Designing a nanobody against a phage integrase SAM-like domain

How can a protein cover exposed hydrophobic side chains when charged ones lie right beside them? Burying the first kind is favorable, while stripping water from the second costs energy unless a polar partner takes its place. That is the problem posed by this site on a bacterial phage integrase N-terminal SAM-like domain-containing protein, where a largely helical surface mixes aliphatic and aromatic groups with many acids and a few bases. All structures and binding effects here are model predictions, and experiments might show something different.

The target sequence is: MRETKTKDLDNVFFWETAWRFLDYELLKIRKKSLNTVAAYRASLNIYIDYLENVKGIRRENICFSDLGKENLKEYLMWMTEDKKWSPKTCNLRMTAIRSLLSYASEECIDITPLSVSSKTGPMSRFSAN

The starting binder, a nanobody (VHH), is: QVQLVESGGGLVQAGGSLRLSCTASGYTLSGFYLAWYRQAPGKERELVAAIGPVGFTSYADSVKGRFTISRDNTKNTVSLQMDSLKPEDTAVYYCNAVDYYRRSRRELDFWGQGTQVTVSS

The two are predicted to dock like this:
Amino acid sequence: MRETKTKDLDNVFFWETAWRFLDYELLKIRKKSLNTVAAYRASLNIYIDYLENVKGIRRENICFSDLGKENLKEYLMWMTEDKKWSPKTCNLRMTAIRSLLSYASEECIDITPLSVSSKTGPMSRFSAN
Amino acid sequence: QVQLVESGGGLVQAGGSLRLSCTASGYTLSGFYLAWYRQAPGKERELVAAIGPVGFTSYADSVKGRFTISRDNTKNTVSLQMDSLKPEDTAVYYCNAVDYYRRSRRELDFWGQGTQVTVSS
Repeated sequence: MRETKTKDLDNVFFWETAWRFLDYELLKIRKKSLNTVAAYRASLNIYIDYLENVKGIRRENICFSDLGKENLKEYLMWMTEDKKWSPKTCNLRMTAIRSLLSYASEECIDITPLSVSSKTGPMSRFSAN
Repeated sequence: QVQLVESGGGLVQAGGSLRLSCTASGYTLSGFYLAWYRQAPGKERELVAAIGPVGFTSYADSVKGRFTISRDNTKNTVSLQMDSLKPEDTAVYYCNAVDYYRRSRRELDFWGQGTQVTVSS
């Protein structure tokens, strides 16, 4: 899915968008508590660690396509089968990802299909709305 | 209309240095994702370095440690400092600016005309 020749620019876009979501949008615009922002950051970092340690996708290569439907389905299986986390914890992890994708889709229309797919089909059971 | 103009290319001996500059007119670069690409004859254009509005950077493995991308929003420029140049760095270097904020990235994907860099052995 990722194109080698464009991936470094998409990588910078991913990290800057994640930073803006956590440190600007949630904190400064939506006025969320520091605890809420920290919870989102932790949940997103867990997915990034999963991509690196389980999927072999290094941080300097991560882009929004790595938050696609198939990776998220595999992540959900990993959380429930390997980590054996509770449904509540799994929902927390998925909510952070969907919220980032929703924010990113407002910034860039190319993200809209990823945001939609994170909320549909098997993934809809974890939507917070 | 955004117009991007590259400068600073030329002929240099291996081991030498060059600094490329790209200046925009008609629009401010402050919200743009900026990059340098290069293309050698008969090869595909490849990303060399990228820098975002906040300042996050990324580099191709082949140039990491030798090239440095930077931006100066007050001068509406992006620069590429190229040190320890090698003959394989010979290419036309293109400046690229992308506004991810717009509805379609493609419609806001602006390119300069390119500047030649030639590294002699």

Numbering is sequential along each chain and follows no antibody scheme. At the start, the binder's CDR1 and CDR2 loops meet the target helix around E16, and CDR3 lies against target L9, D10 and F13. A script chooses the substitutions, and each variant is built from and compared with the incumbent, the best design so far.

Q: Binder Y33, in CDR1, rests against target V12, F13 and E16 and hydrogen-bonds to E16 and R20. What does Y33->E do?

A: Predicted affinity decreases sharply, and the starting design stays. The variant cannot be placed reliably on the target. It probably suffers both from losing a hydrophobic surface and from bringing a negative charge near target E16.

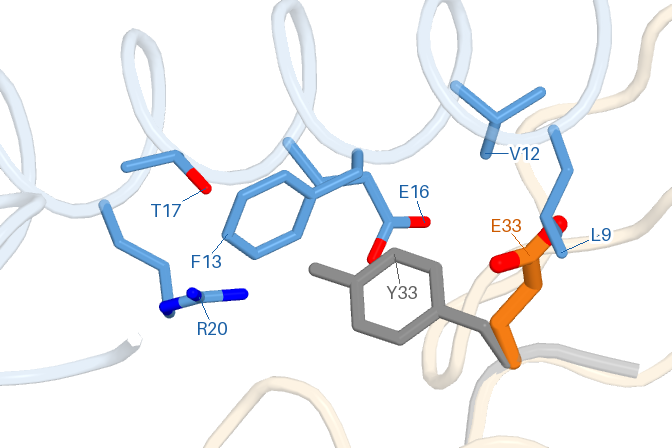
Y33->E is overlaid on the earlier pose near target V12, F13, E16 and R20, with the old side chain gray, the new one orange and target residues blue. These views use one predicted model apiece and draw its polar contacts as dashes; only those that persist from model to model count as bonds in the text.

Q: Binder G52, in CDR2, only grazes target V12 and E16. How does G52->L fare?

A: It performs about the same in silico and is not kept. The leucine leans on target E16 and the pose shifts. Binder Y37 gains a hydrogen bond to the backbone of target L9, while binder Y33 and V54 lose contacts with E16, so gains and losses may cancel.

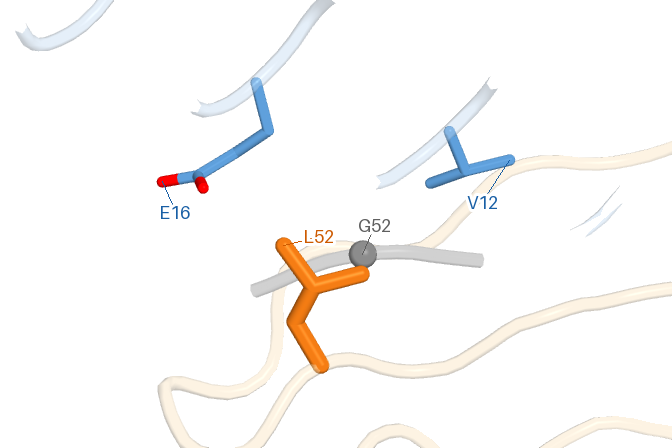
G52->L is shown with target V12 and E16.

Q: Binder F56, in CDR2, lies against target W15, E16 and W19, and its backbone hydrogen-bonds to E16. What follows from F56->Y?

A: The predicted effect is positive, and this becomes the incumbent. Tyrosine keeps those contacts and also reaches target V12, while binder V54 now touches target R20. The hydroxyl shows no hydrogen bond of its own, so fuller packing is the likelier reason.

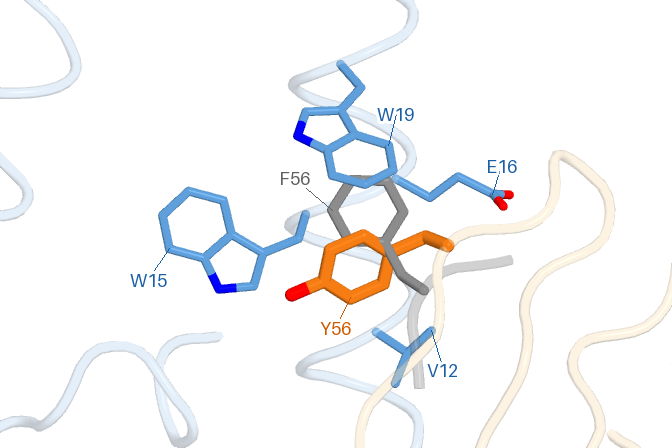
F56->Y is shown with target V12, W15, E16 and W19.

Q: In CDR2, binder V54 touches target E16 and R20 and bonds to E16 through its backbone, while binder S58 hydrogen-bonds to target K7. What about V54->I/S58->N?

A: Predicted affinity increases, and both substitutions are carried forward. I54 adds target W19 to valine's contacts. N58 trades K7 for hydrogen bonds to target N11 and the backbone of E60, and binder K64 gains a salt bridge to E60. Either the extra packing or the new polar pairings could be responsible.

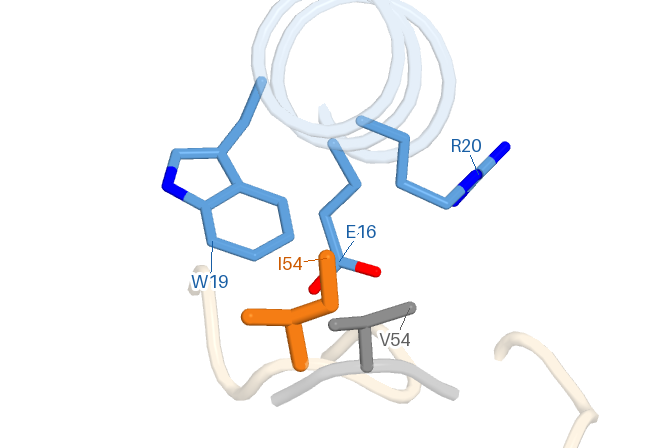
V54->I is shown with target E16, W19 and R20.

Q: Binder I54 and Y56 together cover target V12, W15, E16, W19 and R20. Binder P53 skims target E16, and N96 in CDR3 skims target L9. How does P53->E/I54->L/Y56->L/N96->D compare?

A: It underperforms badly in silico and is dropped. No dependable pose emerges. Adding acids near an acidic surface and removing an aromatic ring are both plausible causes, but their effects cannot be separated.

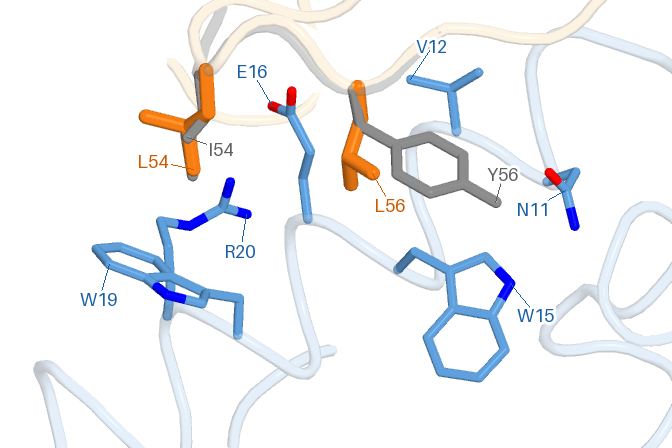
Y56->L and I54->L are overlaid on the earlier pose near target V12, W15, E16, W19 and R20.

Q: Binder G52 still makes only glancing contact with target V12 and E16. What happens with G52->V?

A: This substitution is expected to hurt greatly, so glycine stays. The binding geometry becomes uncertain. Since leucine is tolerated in an earlier background, size alone is a poor explanation. Valine branches right beside the backbone, which may be harder for this loop to accommodate.

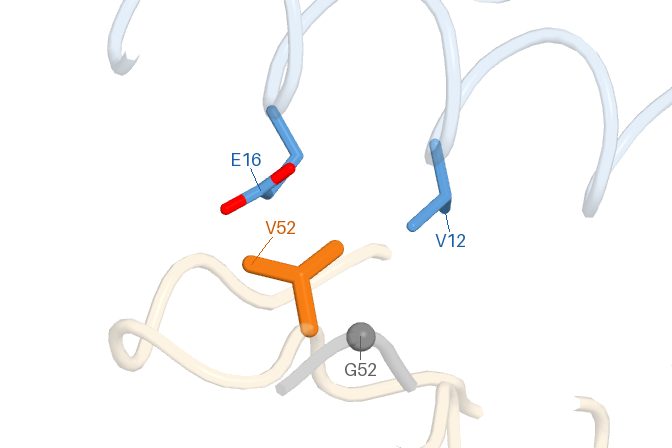
G52->V is shown with target V12 and E16.

Q: Binder Y100, in CDR3, contacts target L9, F13 and C108 and hydrogen-bonds to the side chain and backbone of D10. What does Y100->S do?

A: Predicted affinity decreases, and the incumbent stands. Serine only brushes target F13 and E107, the pose shifts, and binder A35 loses touch with target L9. Serine has a hydroxyl too, but seems too short to deliver it to D10 or to cover the hydrophobic patch.

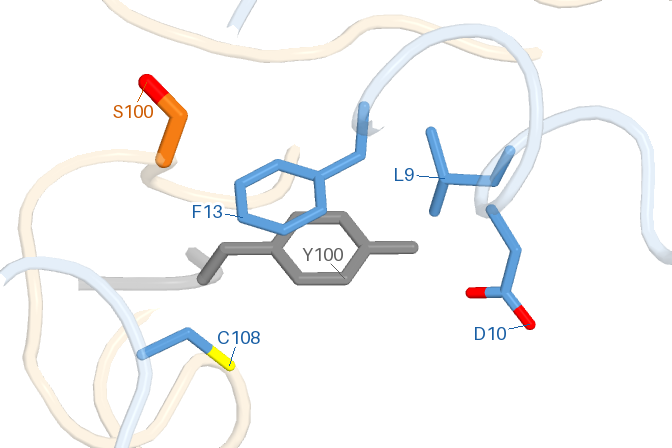
Y100->S is shown with target L9, D10, F13 and C108.

Q: Binder Y33 now covers target L9, V12, F13 and E16 and bonds to R20, while binder Y100 spans target L9, D10, F13 and C108. What comes of Y33->L/Y100->R?

A: The predicted effect is neutral, and both tyrosines stay. L33 retains target L9 and F13, while R100 touches F13 and forms a salt bridge with D10. Binder Y101 picks up target F13 and T17, and binder R103 bonds to the backbone of target E106, though binder A35 loses L9. The new contacts may offset what the rings supplied.

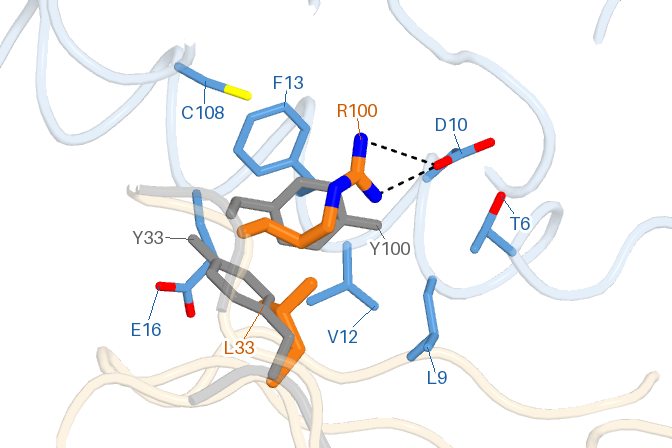
Y33->L/Y100->R is shown with target L9, D10, V12, F13 and E16.

Q: Binder Y33 and Y100 hold those same contacts, P53 grazes target E16, and R106 in CDR3 has no lasting partner. How does Y33->F/P53->L/Y100->K/R106->N perform?

A: The variant underperforms in silico and is set aside. F33 covers target L9, V12 and F13 but cannot hydrogen-bond to R20, and K100 pairs with target D10 without tyrosine's packing. The backbone of L53 bonds to target E16, and N106 stays unengaged. Binder Y101 gains target F13 as binder I54 loses R20. Looser contact around R20 and position 100 may matter, though no substitution is isolated.

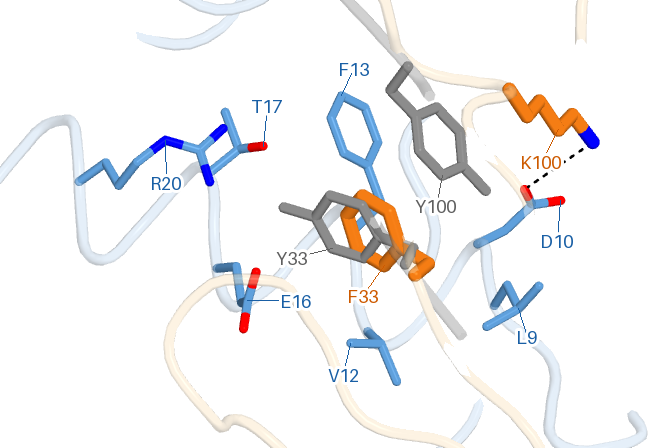
Y33->F and Y100->K are shown with target L9, D10, F13, E16 and R20.

Q: Binder G52 lies at the edge of contact with target V12 and E16, as does binder R103, in CDR3, with target I109 and D110. What about G52->Y/R103->K?

A: The predicted effect is strongly negative, and neither is kept. The complex has no trustworthy arrangement. A rigid ring at position 52 may crowd the target helix, although a contribution from the lysine cannot be excluded.

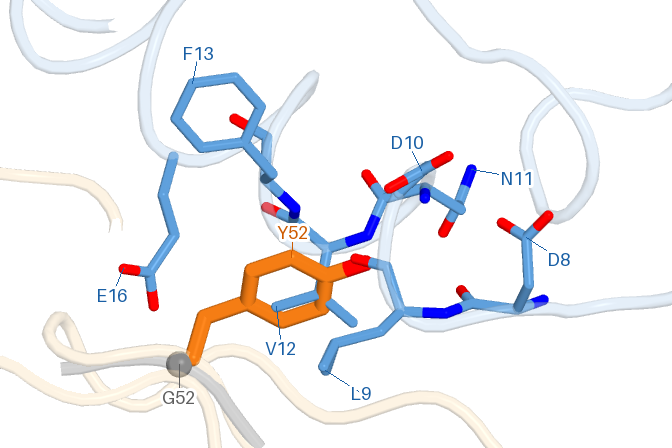
G52->Y is overlaid on the earlier pose near target L9, V12, F13 and E16.

Q: The binder's own E107, in CDR3, makes no consistent contact with the target. What does E107->R do?

A: It is expected to help, and it joins the incumbent. R107 forms a salt bridge with target D110, and binder R102 gains a backbone-to-backbone hydrogen bond with target E107. Replacing an acid with a base probably suits this whole acidic stretch.

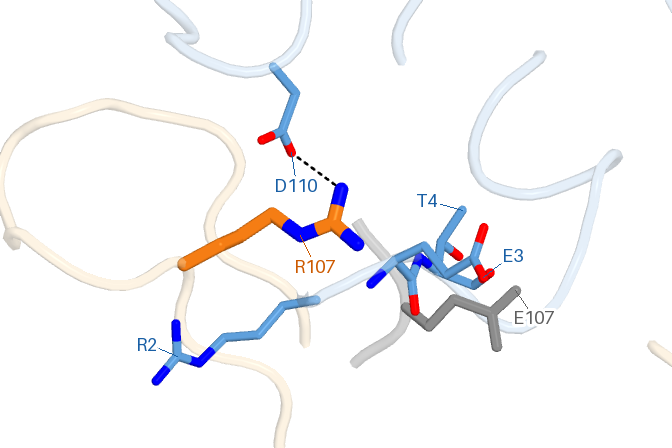
Binder E107->R is shown near target R2, E3, T4 and D110, with the old binder overlaid on the new pose.

Q: Binder Y101, in CDR3, rests on target E107. How does Y101->T fare?

A: Predicted affinity is essentially unchanged, and tyrosine remains. Threonine hardly reaches target E107, and the salt bridge between binder R107 and target D110 disappears. This suggests that R107's benefit owes more to overall charge than to that particular pairing.

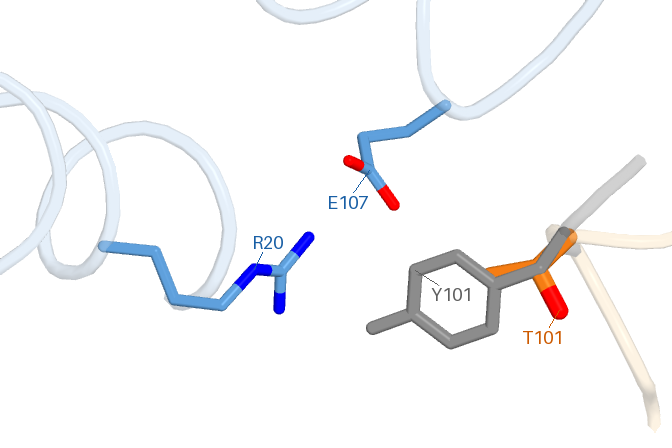
Y101->T is shown with target R20 and E107.

Q: Binder P53, in CDR2, has only marginal contact with target E16. What follows from P53->Y?

A: Predicted affinity decreases steeply, so proline stays. Y53 bonds to target E16 through its backbone and both touches and hydrogen-bonds to target R20, while binder R102 loses its backbone bond to target E107. These contacts do not explain so large a drop. Proline may be holding the loop in a useful shape.

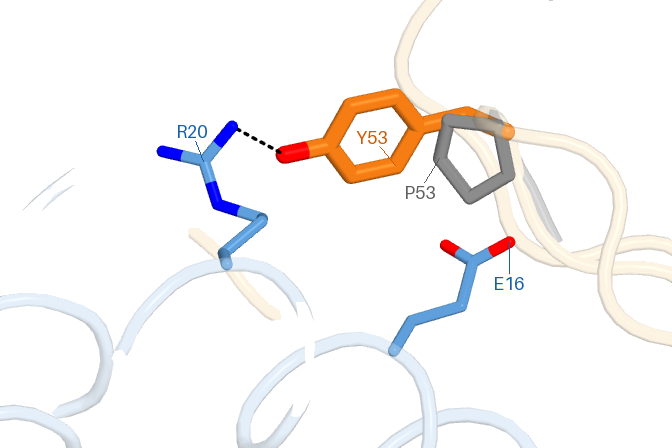
P53->Y is shown with target E16 and R20.

Q: Binder R102, in CDR3, lies along target E107, C108 and I109, with a backbone hydrogen bond to E107. What happens with R102->L?

A: The variant underperforms by a wide margin in silico and is discarded. Its position on the target is unresolved. Leucine lacks arginine's reach and positive charge, both of which probably suit this acidic edge of the site.

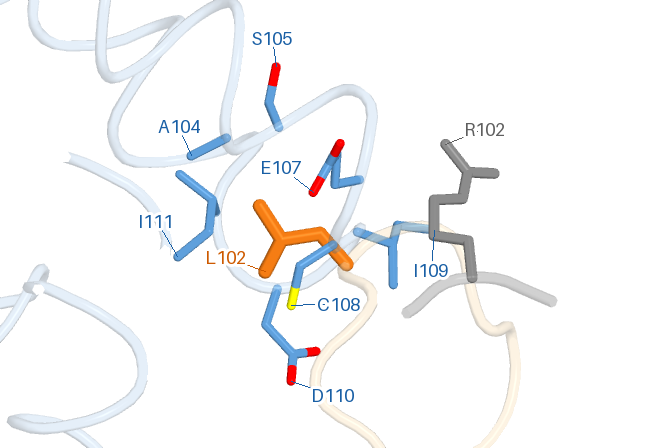
R102->L is overlaid on the earlier pose near target E107, C108, I109 and D110.

Q: Binder Y56 contacts target V12, W15 and E16, and binder Y101 rests on target E107. Binder S30 in CDR1 and R105 in CDR3 have no stable partners in the incumbent. How does S30->R/Y56->F/Y101->R/R105->G compare?

A: It outperforms the incumbent in silico and replaces it. F56 touches target W15, E16 and W19 and keeps its backbone bond, R101 still rests on target E107, and R30 and G105 stay unengaged. Binder R102 gains a backbone bond with target I109. Because tyrosine does better than phenylalanine at 56 when changed alone, the gain may come from the other substitutions, perhaps by resettling CDR3.

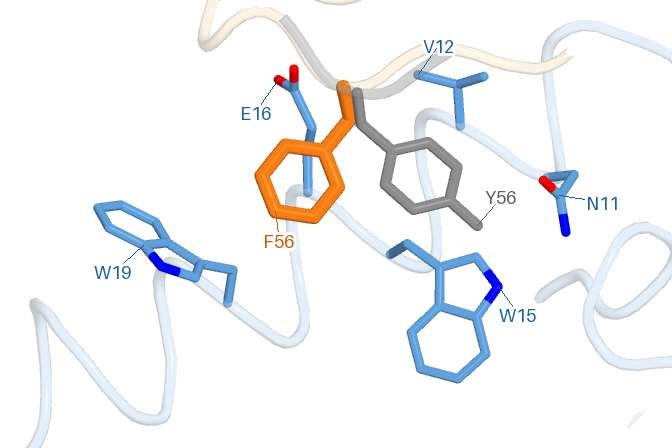
Y56->F is shown with target V12, W15, E16 and W19.

Q: Binder L34 in CDR1 skims target L9. In CDR2, A50 skims target L9 and V12, G52 grazes V12 and E16, and the backbone of G55 bonds to E16. What does L34->P/A50->Y/G52->D/G55->E do?

A: The combination is expected to hurt severely, and the incumbent is retained. No credible pose is found. The new acids may repel target E16, proline may distort the strand, and tyrosine may crowd the interface, but none can be singled out.

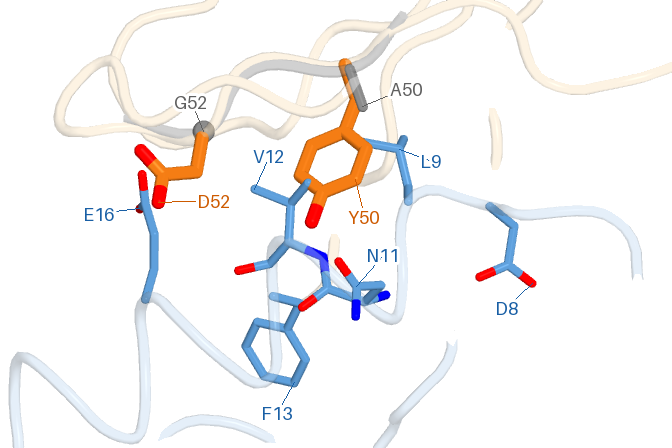
A50->Y and G52->D are overlaid on the earlier pose near target L9, V12, F13 and E16.

The best design overall carries S30->R/V54->I/S58->N/Y101->R/R105->G/E107->R, with position 56 back at phenylalanine. It far outperforms the starting nanobody in silico, and its interface is predicted with confidence.

Its sequence is: QVQLVESGGGLVQAGGSLRLSCTASGYTLRGFYLAWYRQAPGKERELVAAIGPIGFTNYADSVKGRFTISRDNTKNTVSLQMDSLKPEDTAVYYCNAVDYRRRSGRRLDFWGQGTQVTVSS

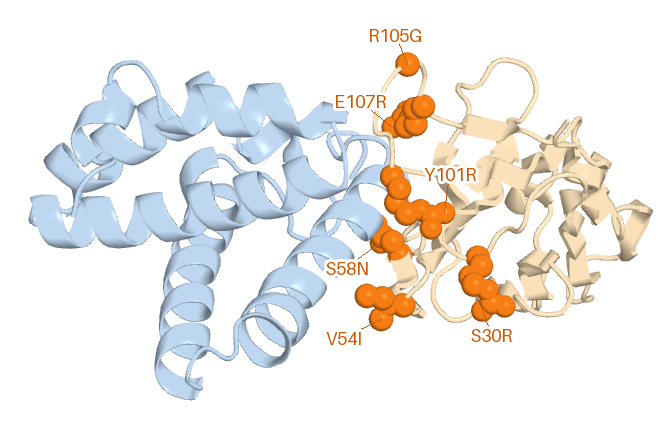
The final complex is shown with the target pale blue, the binder pale orange and the side chains that differ from the start as orange spheres.

The predictions favor a binder that covers target L9, V12 and F13 while giving polar partners to the neighboring charges. Tyrosines at binder positions 33 and 100 do both jobs, reaching target E16, R20 and D10, although leucine at 33 with arginine at 100 does about as well. In CDR2, the backbone at 54 to 56 hydrogen-bonds to target E16, while isoleucine at 54 and an aromatic ring at 56 cover the helix around target W15 and W19. Asparagine at 58, favored together with I54, adds polar contacts nearby.

Toward target E107 and D110, the predictions favor a positively charged CDR3, with arginine at binder positions 102 and 107, whereas 101 is more forgiving. They disfavor an acid at 33, serine at 100, leucine at 102 and tyrosine in place of P53, as well as the combinations that add acids to CDR2. At position 52, glycine is the safest predicted choice.